# Nanobody replacements against ribosomal protein S17e

Target, 30S ribosomal protein S17e from Chitinophagaceae: MAYFIVTVKENKAGAKRRRKLVVVSRGKPEAMVSIQDMCRGTGFIPDYKTVNEITPHRYFKVVGALLGRTVNQSAA

Starting nanobody, numbered sequentially along the chain: QVQLVESGGGLVQAGGSLRLSCAASGAISRFLAMTWFRQAPGKEREFVAAVLIVNGGSTYLPSVKGRFTISRDNAKNTVYLQMSSLKPEDTAVYYCGGTNNVDFRTSDGIHYWGQGTQVTVSS

Here is the predicted structure of the unmutated complex.
């Protein structure tokens, strides 16, 4: 399995929200299809220059950090 | 396109237990996380729990930690929420979500939603 990170941007004028996606696939072609599918109809578009394959070590470090976050419903 | 279908909701007495299931129409191994959110009448959709699909690591809303357990079965493309020691304030529609967004604790970070299943806890 290969691991990718990508930024997607809101497709609108003015202040644009950004989201970070982490994709698990067999390779970059499959990852690109998945990224496009996840963005379809959402108002977000991929920033294709930000698509990077990352090592398994980097992936598990990123994932581990996500579990350490405190849930704060009032902060949104 | 992935479809998510929740089941297992119902009416239960305070102190009771329920197990929710979320069946996915495709391989959940494609997701970073699958989640449960809930929405009580007049409130915003609230994060409850998430499981990281690659390793089963999980995180919880503090008020449910120790009472709820999220788990996944990758072979069955299904995620579960085991709820125990239920309280009337747990009453809500529970939604299953799937996402690759690292900000999976916010509702607008979720890419796929189920239809929801009602959980009602009577005193």
């Amino acid at each position: 399995m290969a691991y990718f990170i990508v930024t997607v941007k809101e497709n609108k004028a003015g202040a644009k929200r950004r989201r970070k996606l982490v994709v698990v696939s067999r390779g970059k072609p499959e990852a690109m299809v998945s990224i496009q599918d996840m963005c379809r109809g959402t108002g977000f578009i991929p920033d294709y220059k930000t698509v990077n394959e990352i090592t398994p070590h980097r992936y598990f470090k990123v994932v581990g950090a996500l579990l350490g976050r405190t849930v704060n419903q009032s902060a949104a | 396109q992935v479809q998510l279908v929740e089941s297992g909701g119902g009416l239960v007495q305070a102190g009771g237990s329920l197990r929710l299931s979320c069946a996915a129409s495709g391989a959940i191994s494609r997701f970073l996380a699958m989640t449960w959110f809930r929405q009580a009448p007049g409130k915003e959709r609230e994060f409850v729990a998430a499981v990281l699909i690659v390793n089963g690591g999980s995180t919880y809303l503090p008020s449910v930690k120790g009472r709820f357990t999220i788990s996944r079965d990758n072979a069955k493309n299904t995620v579960y929420l085991q709820m125990s020691s239920l309280k009337p304030e747990d009453t809500a529609v529970y939604y299953c979500g799937g996402t690759n967004n690292v900000d999976f604790r916010t509702s607008d970070g979720i890419h796929y939603w189920g239809q929801g299943t009602q959980v009602t806890v009577s005193s």

All structures and changes in binding were computed, not measured.

## CDR3 flank and CDR2 at the target helices

Round 1 tried Y112K, and the predicted verdict was neutral for binding. Binder Tyr112 had hydrogen-bonded to target Asp37, whereas lysine found no lasting partner, suggesting that the bond contributed little. The starting design remained the template, the best design so far.

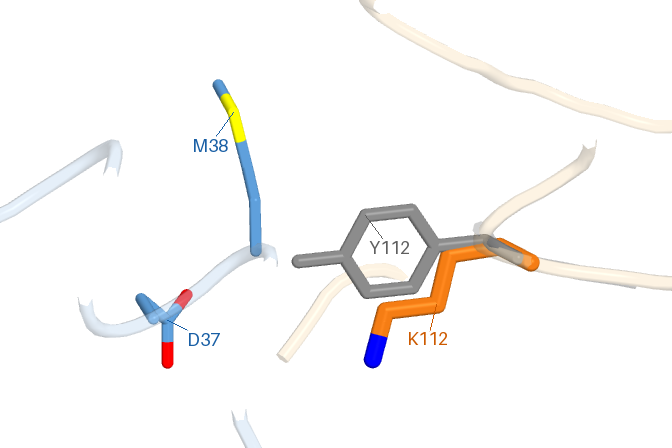
Y112K beside target Asp37 and Met38, with the old side chain gray, the new one orange and target residues blue. Each close-up shows one of several predicted models, with close polar atoms joined by dashes; the description keeps to bonds found in a majority of the models.

In round 2, L52F was predicted to improve binding greatly. Binder Leu52 had rested against target Val63 and Leu67; phenylalanine kept both and reached Leu66, while binder Leu32 gained target Tyr59. The larger ring probably covered this hydrophobic helix face more fully. L52F entered the template.

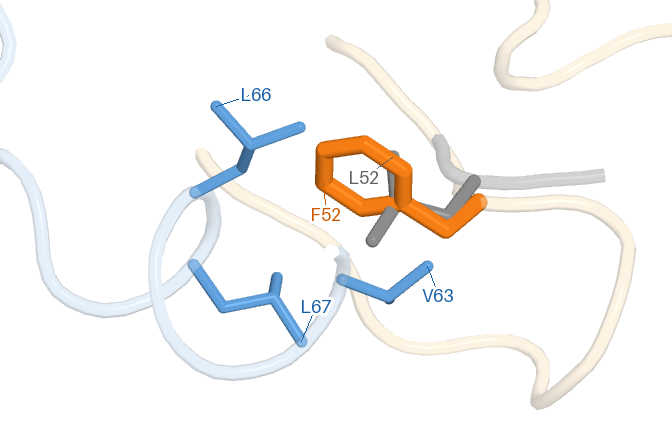
L52F beside target Val63, Leu66 and Leu67.

With N55T in place in round 3, the binder about matched the template in predicted binding. Asparagine had grazed target Val63 and Leu67, while threonine settled against Phe60 and Val63. Other contacts came and went, including the loss of binder Val54's contact with target Val63, so the changes may have canceled out. The template stood.

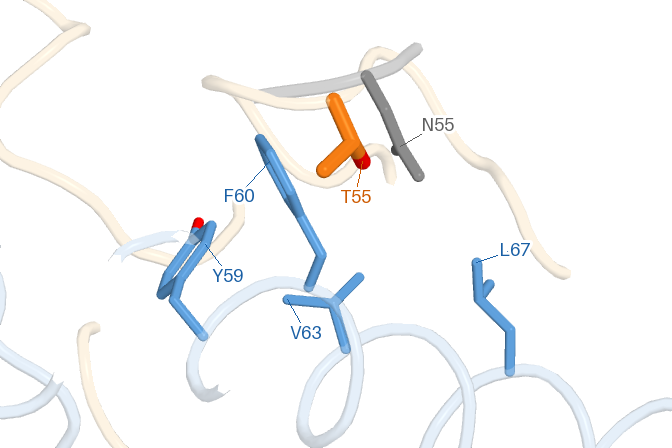
N55T beside target Tyr59, Phe60, Val63 and Leu67.

Swapping in H111Q in round 4 left a stronger predicted binder, which became the template. Histidine had lain against target Met38, which glutamine only brushed, so local contacts did not explain the gain. Elsewhere, binder Leu32 gained target Val22 and binder Asn55 gained target Phe60, while binder Val54 lost target Val63.

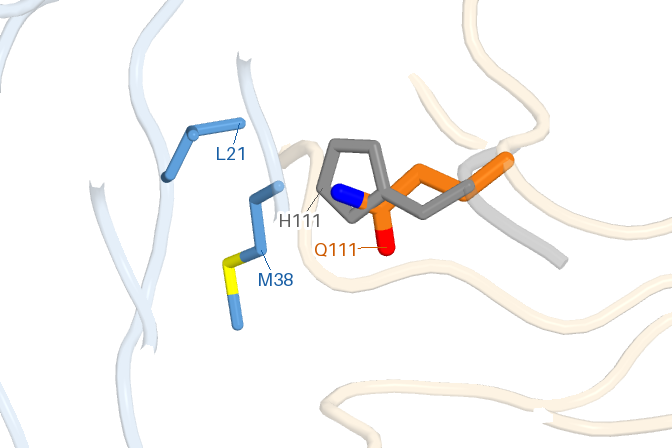
H111Q beside target Leu21 and Met38.

## CDR contacts across the target strand and helix

For the L32K, N101K and F104S variant of round 5, predicted affinity declined sharply, and the template was kept. No reliable bound arrangement emerged. Binder Leu32 had contacted target Val22, Tyr59 and Leu66, binder Asn101 had met target Leu21, and binder Phe104 had skimmed target Leu66. Placing lysine in a hydrophobic patch was a plausible cost, but the replacements were not separated.

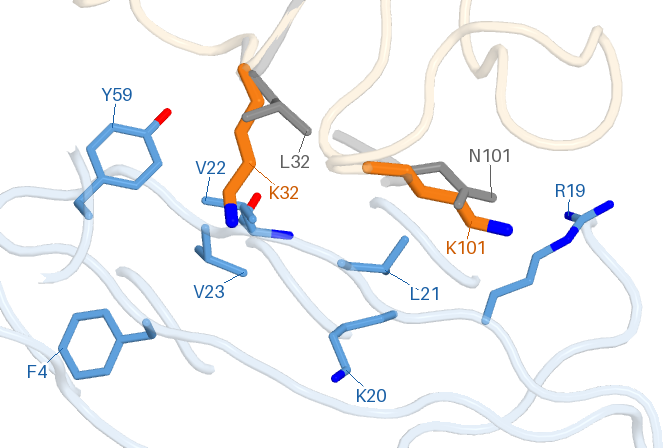
L32K and N101K laid onto the earlier pose, with target Phe4, Arg19 to Val23, and Tyr59.

Round 6 tried G57A, with a computed verdict of neutral. Glycine and alanine both made only glancing contact with target Leu67, so the added methyl group apparently offered little. It was not kept.

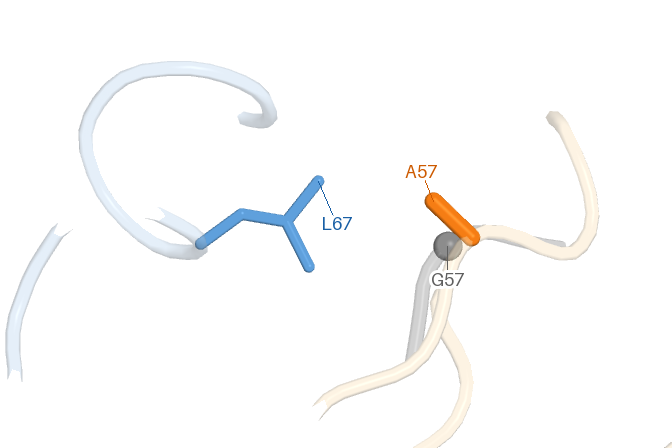
G57A beside target Leu67.

In round 7, S29N made essentially no difference to predicted binding and was set aside. Serine had brushed target Val24, and asparagine brushed Met1 as well. Binder Arg30 gained contact with target Val24, to no evident benefit.

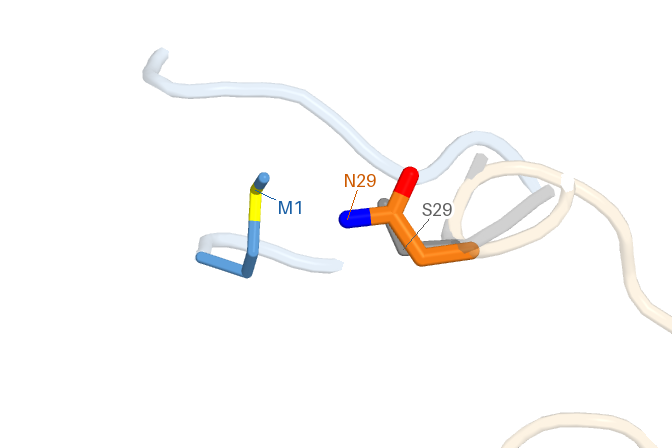
S29N beside target Met1.

With N55T, G57A and S58T in place in round 8, the binder was predicted to outperform the template, and all three were carried forward. Binder Thr55 added target Val63 to the existing Phe60 contact, and binder Ala57 now sat against target Leu67, which position 58 still only grazed. Binder Leu32 and Val54 lost target Leu66 and Phe60, respectively. The added methyl groups may have fitted the helix better together, but S58T was never tested alone, so credit could not be assigned.

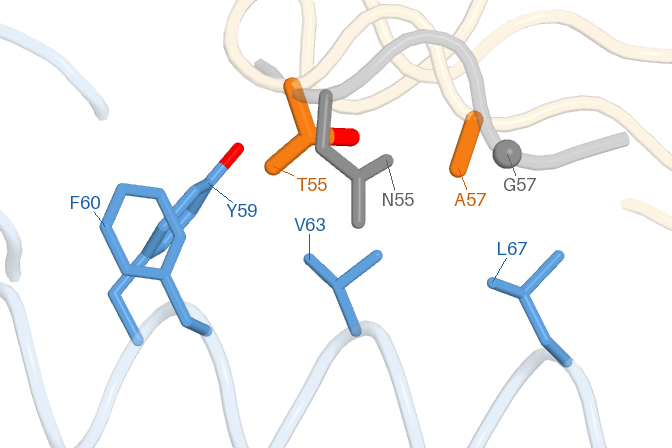
N55T and G57A beside target Tyr59, Phe60, Val63 and Leu67.

Swapping in N101V in round 9 left a far weaker predicted binder, which was dropped. Asparagine had leaned on target Leu21, and with valine the complex could not be modelled confidently. Despite that hydrophobic neighbor, the position may need a short polar side chain.

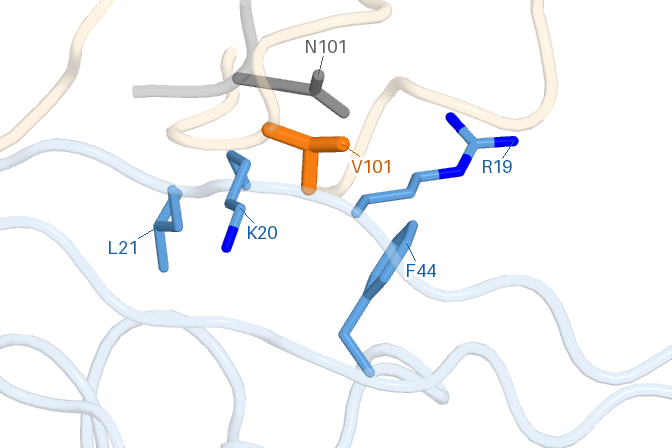
N101V beside target Arg19, Lys20, Leu21 and Phe44.

For the L32Q variant of round 10, computed affinity fell steeply, and the template stood. Leucine had nestled against target Val22 and Tyr59, whereas glutamine yielded no dependable placement. A polar amide probably suited this patch poorly, since burying it costs hydrogen bonds to water.

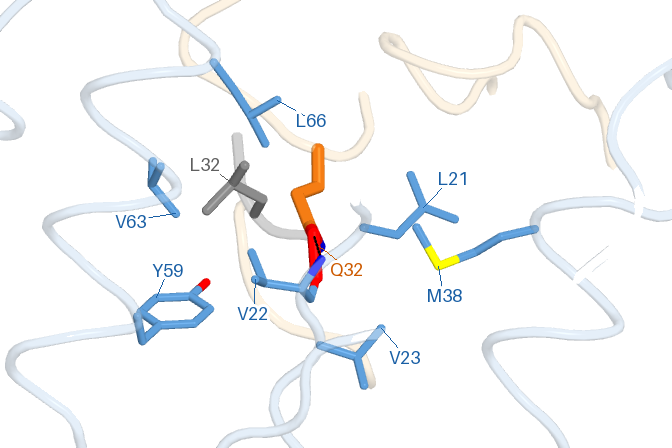
L32Q among target residues including Val22, Tyr59 and Leu66.

## CDR2 on the helix face and CDR3 along the strand

Round 11 combined F52A, T58I and R105K; the predicted verdict was destabilizing for binding, and none was kept. Binder Ala52 lost target Leu66 and scarcely reached Val63 and Leu67, while position 58 stayed marginal. Binder Arg105 had hydrogen-bonded to the target backbone at Leu66 and Leu67; lysine bonded at Leu67 and Arg69 and touched Val71. Losing the ring was a likely cost, though it was not isolated.

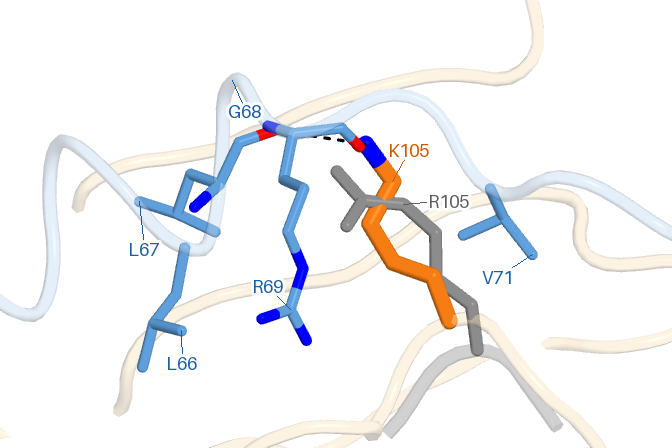
R105K beside target Leu66 to Arg69 and Val71.

In round 12, V54W was predicted to impair binding severely and was discarded. Valine had fitted against target Tyr3, Val24 and Tyr59, but the tryptophan variant had no trustworthy bound pose. The indole was probably too bulky for that space.

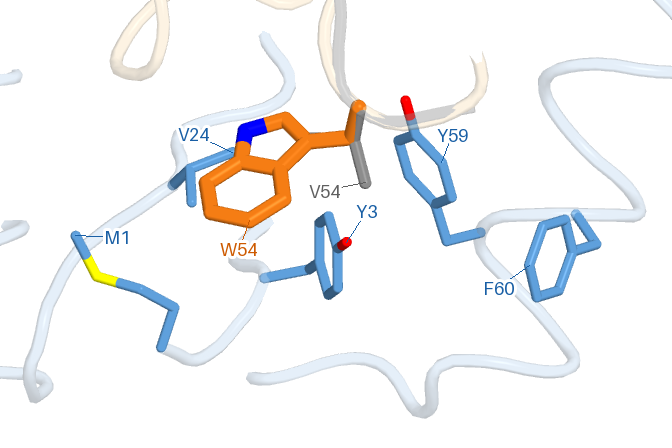
V54W beside target Met1, Tyr3, Val24, Tyr59 and Phe60.

With F52L and N101D in place in round 13, the binder underperformed the template in predicted binding and was not adopted. Binder Asp101 kept target Leu21 and formed a salt bridge with target Arg19, as did binder Asp103. However, binder Leu52 lost target Leu66, and binder Thr55 lost target Val63. Given round 2, removing the ring probably outweighed any benefit from charge pairing.

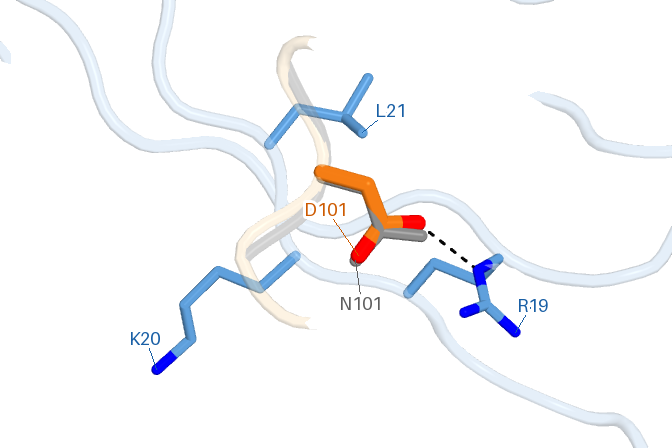
N101D beside target Arg19, Lys20 and Leu21.

Swapping in I53P and N101D in round 14 left a stronger predicted binder, and both joined the template. Binder Asp101 and Asp103 again paired with target Arg19, this time with binder Phe52 retained, and binder Leu32 regained target Leu66. Neither isoleucine nor proline at position 53 made a persistent target contact. Charge pairing, a stiffer CDR2 or both could have accounted for the gain.

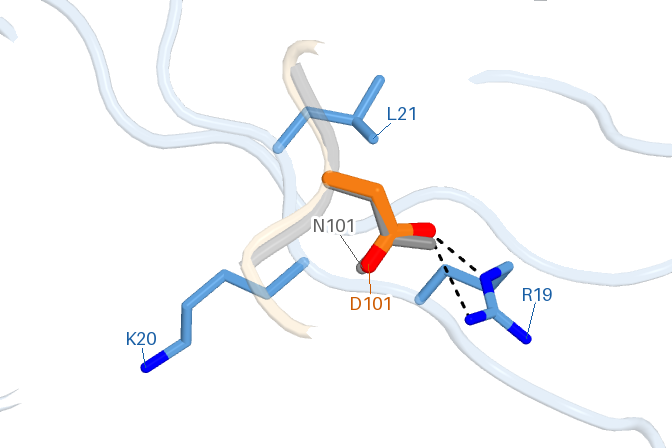
N101D beside target Arg19, Lys20 and Leu21.

For the F52M and F104L variant of round 15, expected affinity declined greatly, leaving the template unchanged. Binder Met52 kept target Val63 and Leu67 but lost Leu66, which binder Leu104 contacted more closely than phenylalanine had. Binder Thr55 also lost target Val63. This fitted a preference for a ring at position 52, although F104L may have contributed.

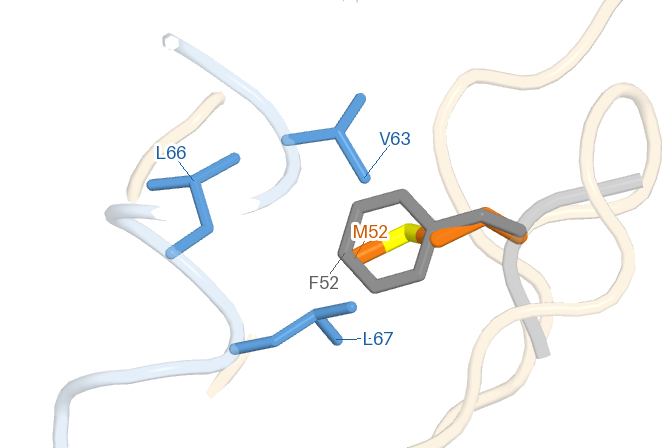
F52M beside target Val63, Leu66 and Leu67.

Round 16 combined R30S, D101H and V102A; the predicted verdict was strongly destabilizing, and none was retained. The binder adopted a different pose. Its residue 30 moved from near target Val24 and Met38 to Leu66 and Leu67, its residue 101 left target Arg19 and Leu21 for Val24, and its residue 102 switched backbone pairing from target Lys20 to Val24. Together, the replacements may have removed what held CDR3 in register.

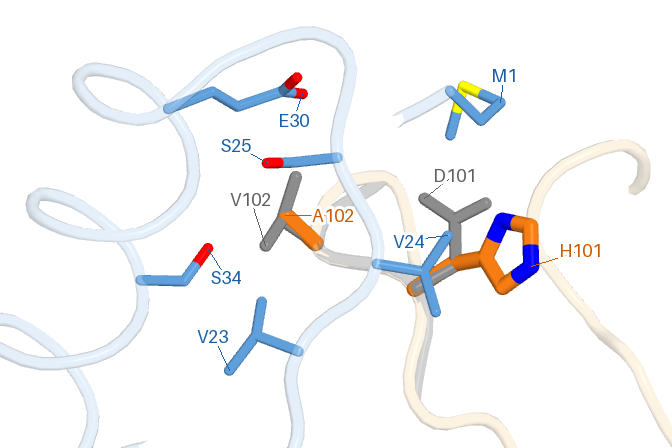
V102A and D101H, with the old binder laid onto the new pose, near target residues including Val24, Glu30 and Ser34.

## The whole interface

The best design came from round 14 and carried L52F, I53P, N55T, G57A, S58T, N101D and H111Q. It was predicted to bind far better than the start, with a confidently modelled interface.

Final nanobody: QVQLVESGGGLVQAGGSLRLSCAASGAISRFLAMTWFRQAPGKEREFVAAVFPVTGATTYLPSVKGRFTISRDNAKNTVYLQMSSLKPEDTAVYYCGGTNDVDFRTSDGIQYWGQGTQVTVSS

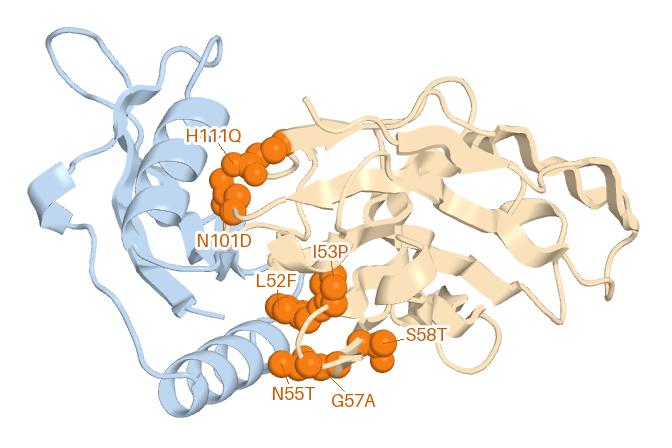
The final complex, with the target pale blue, the binder pale orange and side chains that differ from the start as orange spheres.

The predictions favored hydrophobic cover for the target helix from Tyr59 to Leu67. On the binder, this meant an aromatic Phe52, a nonpolar Leu32 that also reached target Val22, and compact side chains at Val54, Thr55 and Thr59.

They also favored backbone pairing of binder Asn100 and Val102 with target Val22 and Lys20, respectively. Alongside, the binder's acidic Asp101 and Asp103 faced target Arg19, and binder Arg105 hydrogen-bonded to the target backbone at Leu66 and Arg69.

The binder changes to avoid, by these predictions, were polar residues at position 32, loss of the ring at 52, great bulk at 54, valine at 101 and combinations that shifted CDR3 along the target strand.